Our starting design is a 119-residue nanobody set against a mostly helical surface of an acetyl-CoA carboxylase sequence from Bacillota.

The target: MDKAWNKENESEKICERIKRYFTNRWRTRYWVSVVYYEPEHGYNLFLNIQPRNAYSRSIPIARLADCDYSELLDIITDVRQTYHFTLNYLNFPDDQVRKMRRNFR

The starting binder: EVQLVESGGGVVQPGGSLRLSCAASGFTLIGFNMSWVRQAPGKGPEWVSRIGFFSNRKYYADSVKGRFTISRDNSKNTLYLQMNSLRPEDTALYYCARWIFPKYGDPSSSQGTLVTVSS

Here is the predicted structure of the unmutated complex.
Amino acid sequence: MDKAWNKENESEKICERIKRYFTNRWRTRYWVSVVYYEPEHGYNLFLNIQPRNAYSRSIPIARLADCDYSELLDIITDVRQTYHFTLNYLNFPDDQVRKMRRNFR
Amino acid sequence: EVQLVESGGGVVQPGGSLRLSCAASGFTLIGFNMSWVRQAPGKGPEWVSRIGFFSNRKYYADSVKGRFTISRDNSKNTLYLQMNSLRPEDTALYYCARWIFPKYGDPSSSQGTLVTVSS
Repeated sequence: MDKAWNKENESEKICERIKRYFTNRWRTRYWVSVVYYEPEHGYNLFLNIQPRNAYSRSIPIARLADCDYSELLDIITDVRQTYHFTLNYLNFPDDQVRKMRRNFR
Repeated sequence: EVQLVESGGGVVQPGGSLRLSCAASGFTLIGFNMSWVRQAPGKGPEWVSRIGFFSNRKYYADSVKGRFTISRDNSKNTLYLQMNSLRPEDTALYYCARWIFPKYGDPSSSQGTLVTVSS
């Protein structure tokens, strides 16, 4: 059964969304949150942007419904080859967080 | 330092088969999603196939589904494309790539391997 998204297209779409907001300004911190979302059996990704001495902004960059863990890892692998951001993980079991951190330092 | 070297191209009659290889050096295929891309004379690049490292899922362009098979042998650090039931419109320069953004931009140098399907 075909998925509503595919890895080749979605990784490119994520990078396009990041490109729109990532200007690599000095004194600005960028990182990506990866959020497990049980109701859709998948993950939501956000680009966080924090200028020095300011609150962060969070930009939604992906909604990966019906995305299993290994497919998530493939997508993150693609995105990080272009945008090597620090990742934080929300609503993951602790053992998966440890595995994710080993895979994506 | 990173190199991808394609081989296995040639001249073949319609309905024939070829197996392309892509040998990686300067990095290991382990940990990377890999793609095959082709460029026909006078046309822009066309994505052909992709294999995900973690999922081991294989994806194909509609024009090649059922005829082409992507695979990888991590012990030989080599990516493959088995091409069956070849058609004249499959004539192109074929090359492999890791991830490319923007699509088909150039982080990896490769020269490709030429496939000619002709009577």

Every complex here is a computed model, and every binding outcome is predicted rather than measured. Numbering runs sequentially along each chain, without an antibody scheme.

How does the binder sit? Its N33, F53, F54 and S55 gather around target D74, while its R50 and R57 form salt bridges, the first with target D78, the second with target D68 and E71. Binder W99 and F101 lie across the helices carrying target E12 and T82. Each mutant is built on the running best, initially this design.

How is predicted binding affected by G52R+F101P? Very negatively. Binder G52 only grazes target D74, but F101 rests against target E12, C15, E16 and T82. The mutant has no reliable pose, so contacts cannot tell us which edit is responsible.

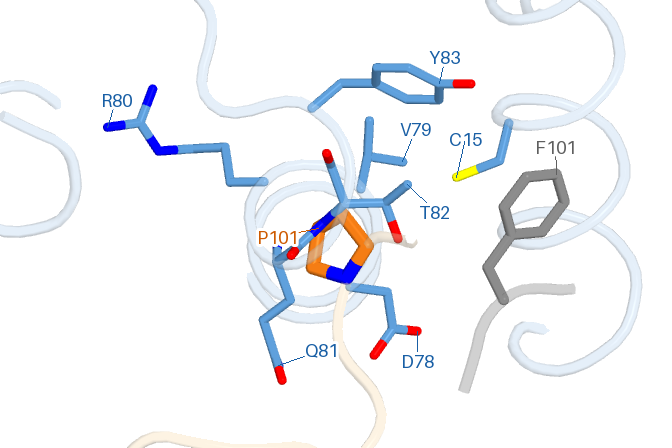
F101P is overlaid on the earlier pose near target C15 and T82, with the old side chain gray, the new one orange and target residues blue. The close-ups each come from a single predicted structure, whose polar contacts are dashed; the description keeps to bonds found in a majority of the models.

What does R57Y+F101P do to binding? It greatly weakens it in the model. Tyrosine cannot replace the salt bridges from binder R57 to target D68 and E71, and the F101 ring goes too. Either loss could explain why no convincing complex emerges.

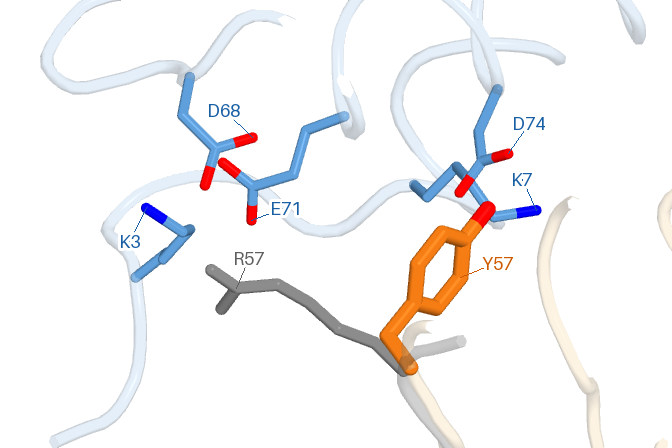
R57Y is laid onto the earlier pose beside target D68 and E71.

Should R57H be avoided? Yes, predicted binding drops sharply, and the binder's placement becomes uncertain. Histidine is shorter than arginine and mostly uncharged, so this lone edit suggests that target D68 and E71 favor a long, positive partner.

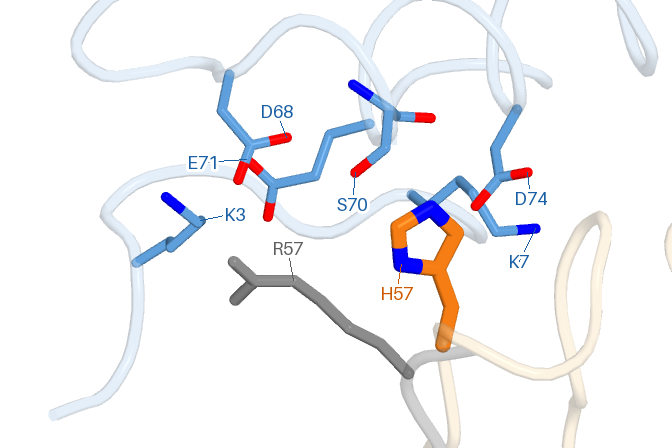
R57H appears on the earlier pose with target D68, E71 and D74.

Is the F32L+G52R mutant worth pursuing? Yes, it is predicted to bind better, and becomes the running best. Binder L32 touches target Q81 as phenylalanine did. The new R52 forms a salt bridge with target D78, leans on D74, and hydrogen-bonds to S11 and the K7 backbone. These additions plausibly help, though neither edit is tested alone.

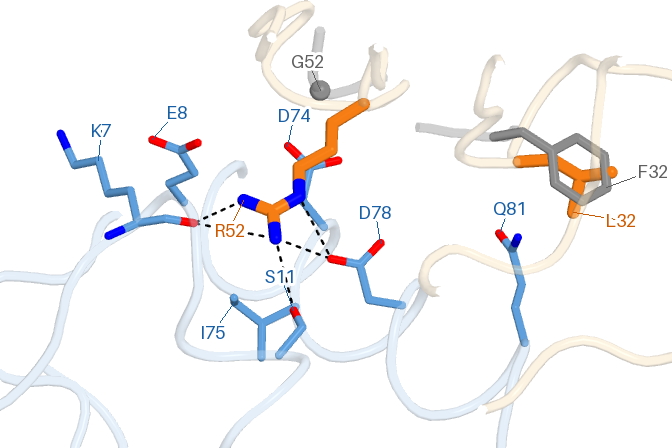
F32L+G52R is shown with target K7, S11, D74, D78 and Q81.

Following S55T, how does the binder compare with the running best? It is predicted to bind better, so we keep the edit. Threonine preserves serine's hydrogen bonds to target D74 and adds packing against S70, E71 and D74. Its extra methyl group probably improves the fit without sacrificing the hydroxyl.

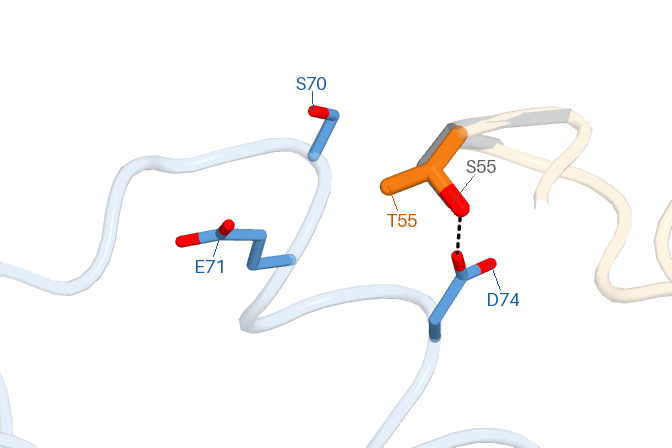
S55T sits beside target S70, E71 and D74.

How is modeled binding affected by L32R+R52Y? It suffers badly. Binder R32 only skims target Q81, where leucine made firm contact, and binder Y52 trades the salt bridge with target D78 for a hydrogen bond, losing the bonds to K7, E8 and S11. Both changes may contribute.

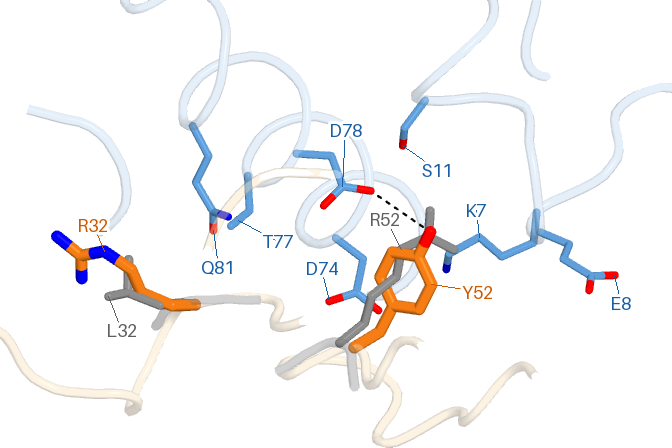
L32R+R52Y is drawn with target D74, T77, D78 and Q81.

What does N33D+R52K do to binding? It is expected to weaken it severely, and no dependable pose remains. Binder N33 hydrogen-bonds to target D78 and the D74 backbone; aspartate would lose the side-chain donor and bring negative charge toward two acids. Lysine keeps the charge of binder R52 but offers fewer hydrogen bonds, so it may share the blame.

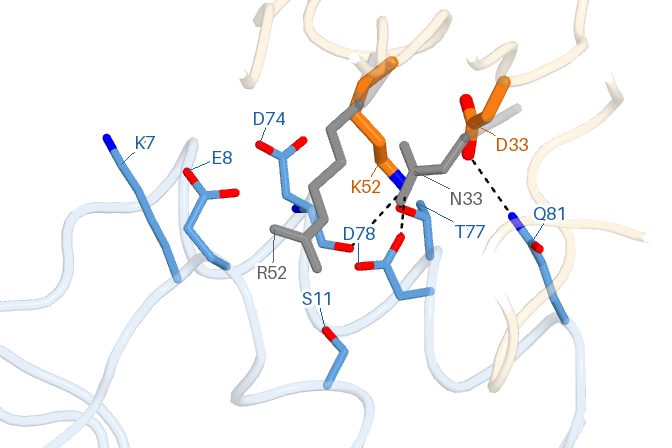
N33D+R52K appears among target S11, D74, T77 and D78.

Should R52D+F101P be avoided? Yes, computed binding falls steeply, with no trustworthy pose to inspect. The charge reversal at binder position 52 would put an acid beside target D74 and D78. Repulsion is a reasonable guess, although the proline complicates the reading.

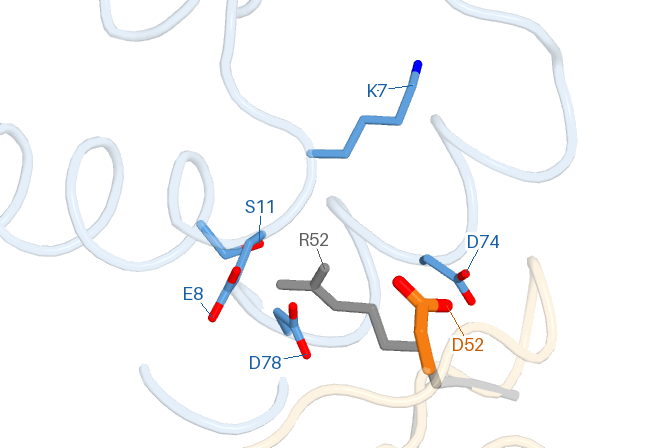
R52D is overlaid on the earlier pose near target D74 and D78.

Is F54Y+Y104P worth pursuing? Not for predicted binding, which is about unchanged, so the running best stands. Binder Y54 keeps the ring's contacts with target S70, L73 and D74, though not N103. Binder P104 gives up tyrosine's contacts with target C15, T82 and Y83, which are apparently dispensable or compensated for.

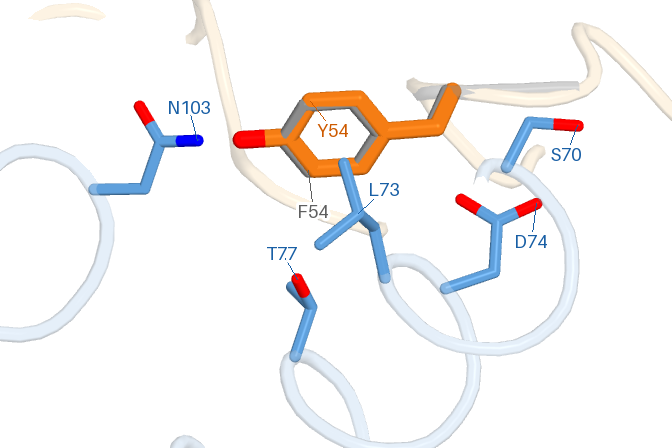
F54Y is shown against target S70, L73, D74 and N103.

Following N33R+F101H, how does the binder compare with the running best? It is predicted to bind far worse, and cannot be placed reliably. Arginine may be too large for the spot where binder N33 meets target D74, T77 and D78. Histidine also makes the ring facing target S11 and E12 more polar, leaving two suspects.

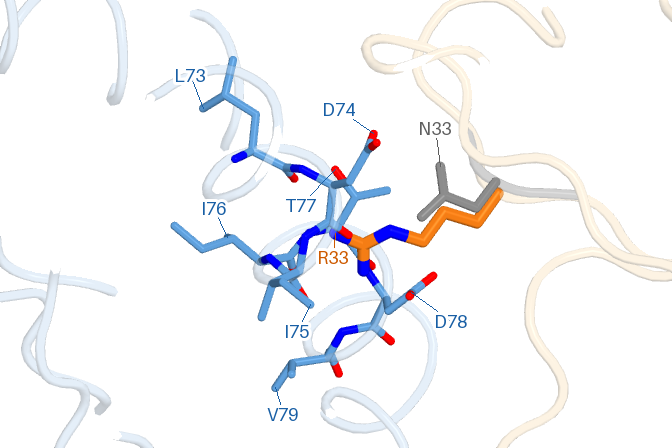
N33R is laid onto the earlier pose by target D74, T77 and D78.

How is predicted binding affected by R52E+F54N? Very negatively. Binder E52 faces the like charges of target D74 and D78, where arginine had a salt bridge. Binder N54 gains a hydrogen bond to target D74 but offers no ring to L73. Repulsion and lost hydrophobic surface could both matter.

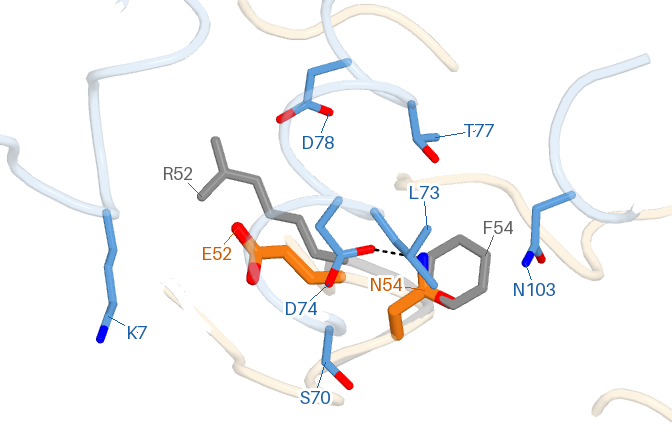
R52E+F54N is drawn with target L73, D74 and D78.

What does F54I+Y59G do to binding? It weakens it greatly in the model, leaving no credible pose. Two binder rings disappear together: F54, which covers target S70, L73, D74 and N103, and Y59, which rests on target E8. We cannot separate their costs.

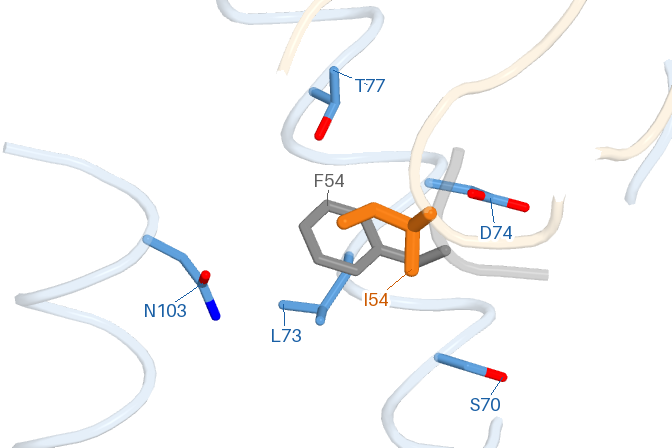
F54I appears beside target S70, L73, D74 and N103.

Should R52S+F54Y be avoided? No, it boosts predicted binding, and both edits enter the running best. Binder S52 keeps only the contact with target D74, while Y54 covers target S70, L73 and D74 much as phenylalanine did. Binder R50 now bridges to target D78, perhaps replacing the lost arginine, and the binder's F53 backbone bonds to target D74. Both gains also appear with the neutral F54Y+Y104P, however, so they do not fully explain the improvement.

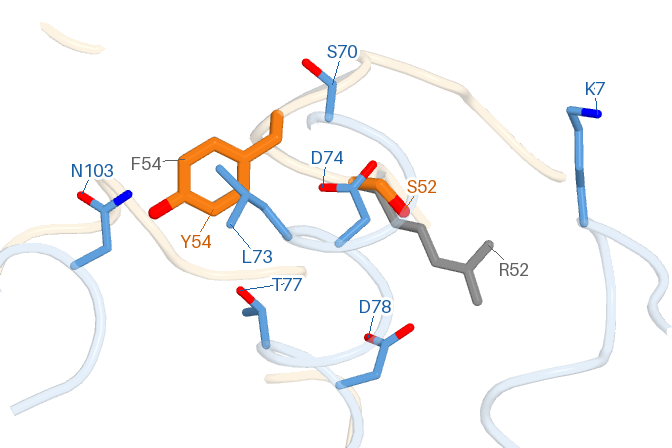
R52S+F54Y is shown with target S70, L73, D74 and D78.

Is the T55V+F101R mutant worth pursuing? No, it is expected to bind far worse, and its placement is uncertain. Valine lacks the hydroxyl that binder T55 offers target D74, while arginine replaces a ring seated on target E12, C15, E16 and T82. Either could be costly; adding positive charge near acids is no guarantee.

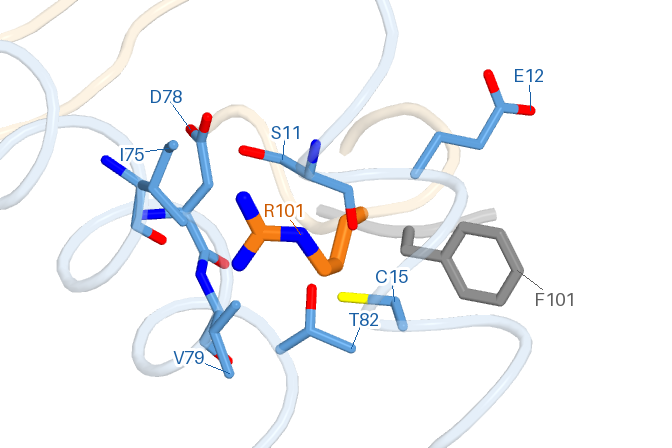
F101R is overlaid on the earlier pose near target E12, C15 and T82.

Following F101P alone, how does the binder compare with the running best? It is predicted to bind comparably, and the edit is not kept. Proline still touches target E12, C15 and T82, losing E16 and the backbone bond to T82, while binder K103 gains a salt bridge with target E16. The ring thus seems replaceable here, though that need not hold in earlier designs.

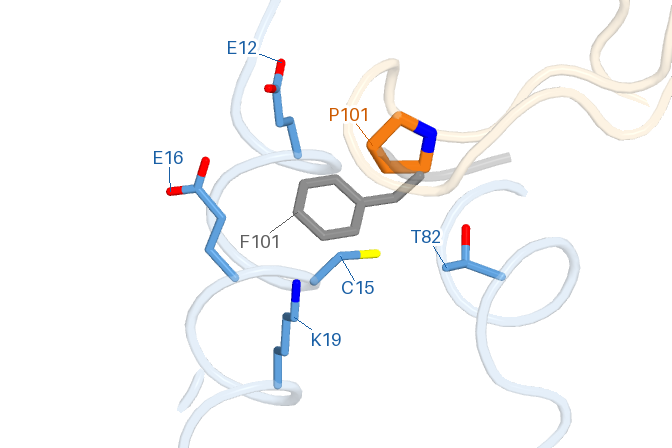
F101P sits among target E12, C15, E16 and T82.

How is computed binding affected by G31R+N33G? It falls a long way. Binder R31 gains a hydrogen bond to target N103, where glycine made little contact with anything. But binder G33 retains only the backbone bond to target Q81, giving up asparagine's hold on D74, T77 and D78. That loss is the likelier cause, though it is not isolated.

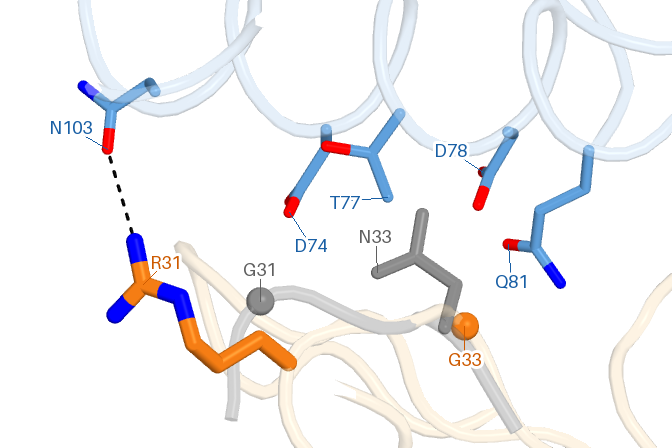
G31R+N33G is drawn with target D74, D78, Q81 and N103.

What does S52D do to binding? It sharply weakens it in the prediction. Aspartate touches target D74 as serine did, and even gains a salt bridge with target K7, but its charge sits close to D74 and D78. Repulsion probably outweighs the gain, consistent with the earlier mutants carrying an acid here.

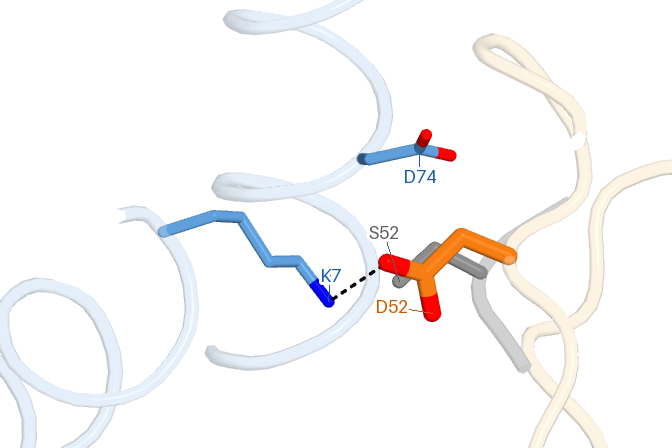
S52D appears with target K7 and D74.

Should T55S+F101P be avoided? Yes, predicted binding plunges, and no reliable pose remains. Since F101P alone is neutral, suspicion falls on losing the methyl of binder T55, which nestles against target S70, E71 and D74. The two edits may also be worse together than apart.

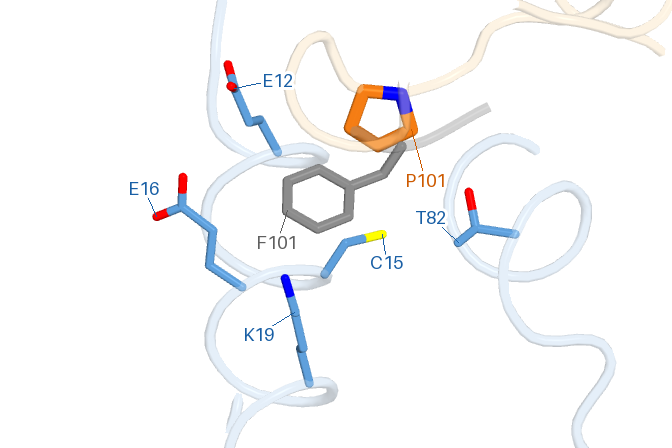
F101P is laid onto the earlier pose beside target E12, C15 and T82.

Is Y54T worth pursuing? No, it binds far worse in the model, with no convincing placement. Threonine is probably too small to cover target S70, L73 and D74 as tyrosine does. The mutants carrying asparagine or isoleucine here also fit a preference for a ring.

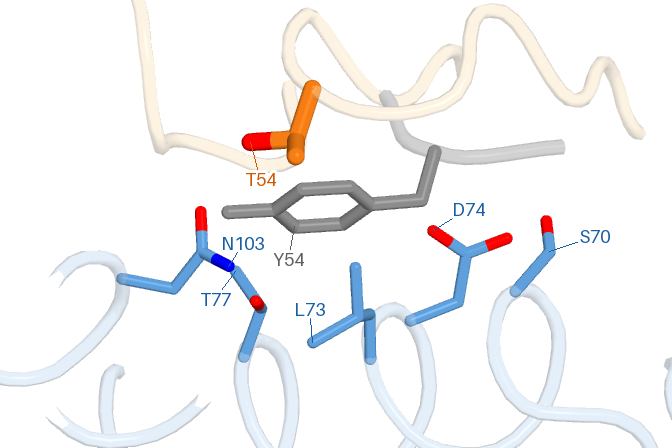
Y54T is overlaid on the earlier pose near target S70, L73 and D74.

The best design overall carries F32L+G52S+F54Y+S55T and is predicted to bind far better than the start, with a confidently modeled interface.

Its sequence: EVQLVESGGGVVQPGGSLRLSCAASGFTLIGLNMSWVRQAPGKGPEWVSRISFYTNRKYYADSVKGRFTISRDNSKNTLYLQMNSLRPEDTALYYCARWIFPKYGDPSSSQGTLVTVSS

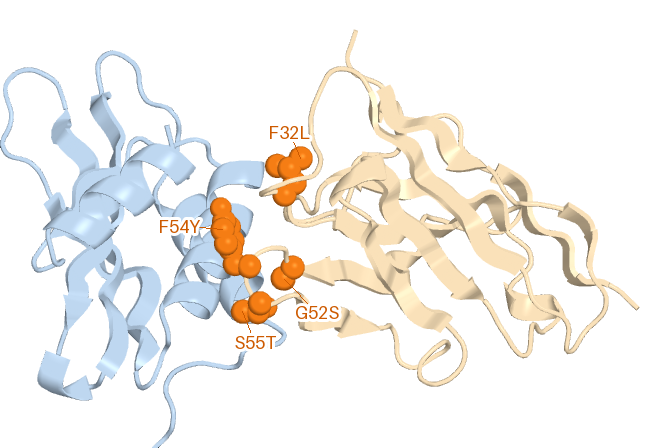
The final complex shows the target in pale blue and the binder in pale orange, with side chains that differ from the start as orange spheres.

So what does this target want? The predictions favor hydrogen-bond donors and well-placed positive charges around its acidic E71, D74 and D78. On the binder, that means asparagine at 33, threonine at 55, and arginines at 50 and 57 to pair with target D78 and E71. They also favor an aromatic ring at binder position 54 and, alongside tyrosine there, a small, neutral serine at 52. Binder W99, I100 and F101 extend the packing across the target's helices, with proline tolerated at 101 in the final design.

The predictions argue against an acid at binder position 52, histidine at 57, and a small side chain at 54. With less certainty, because the evidence comes from paired edits, they also discourage replacing the binder's N33 or removing the hydroxyl at 55.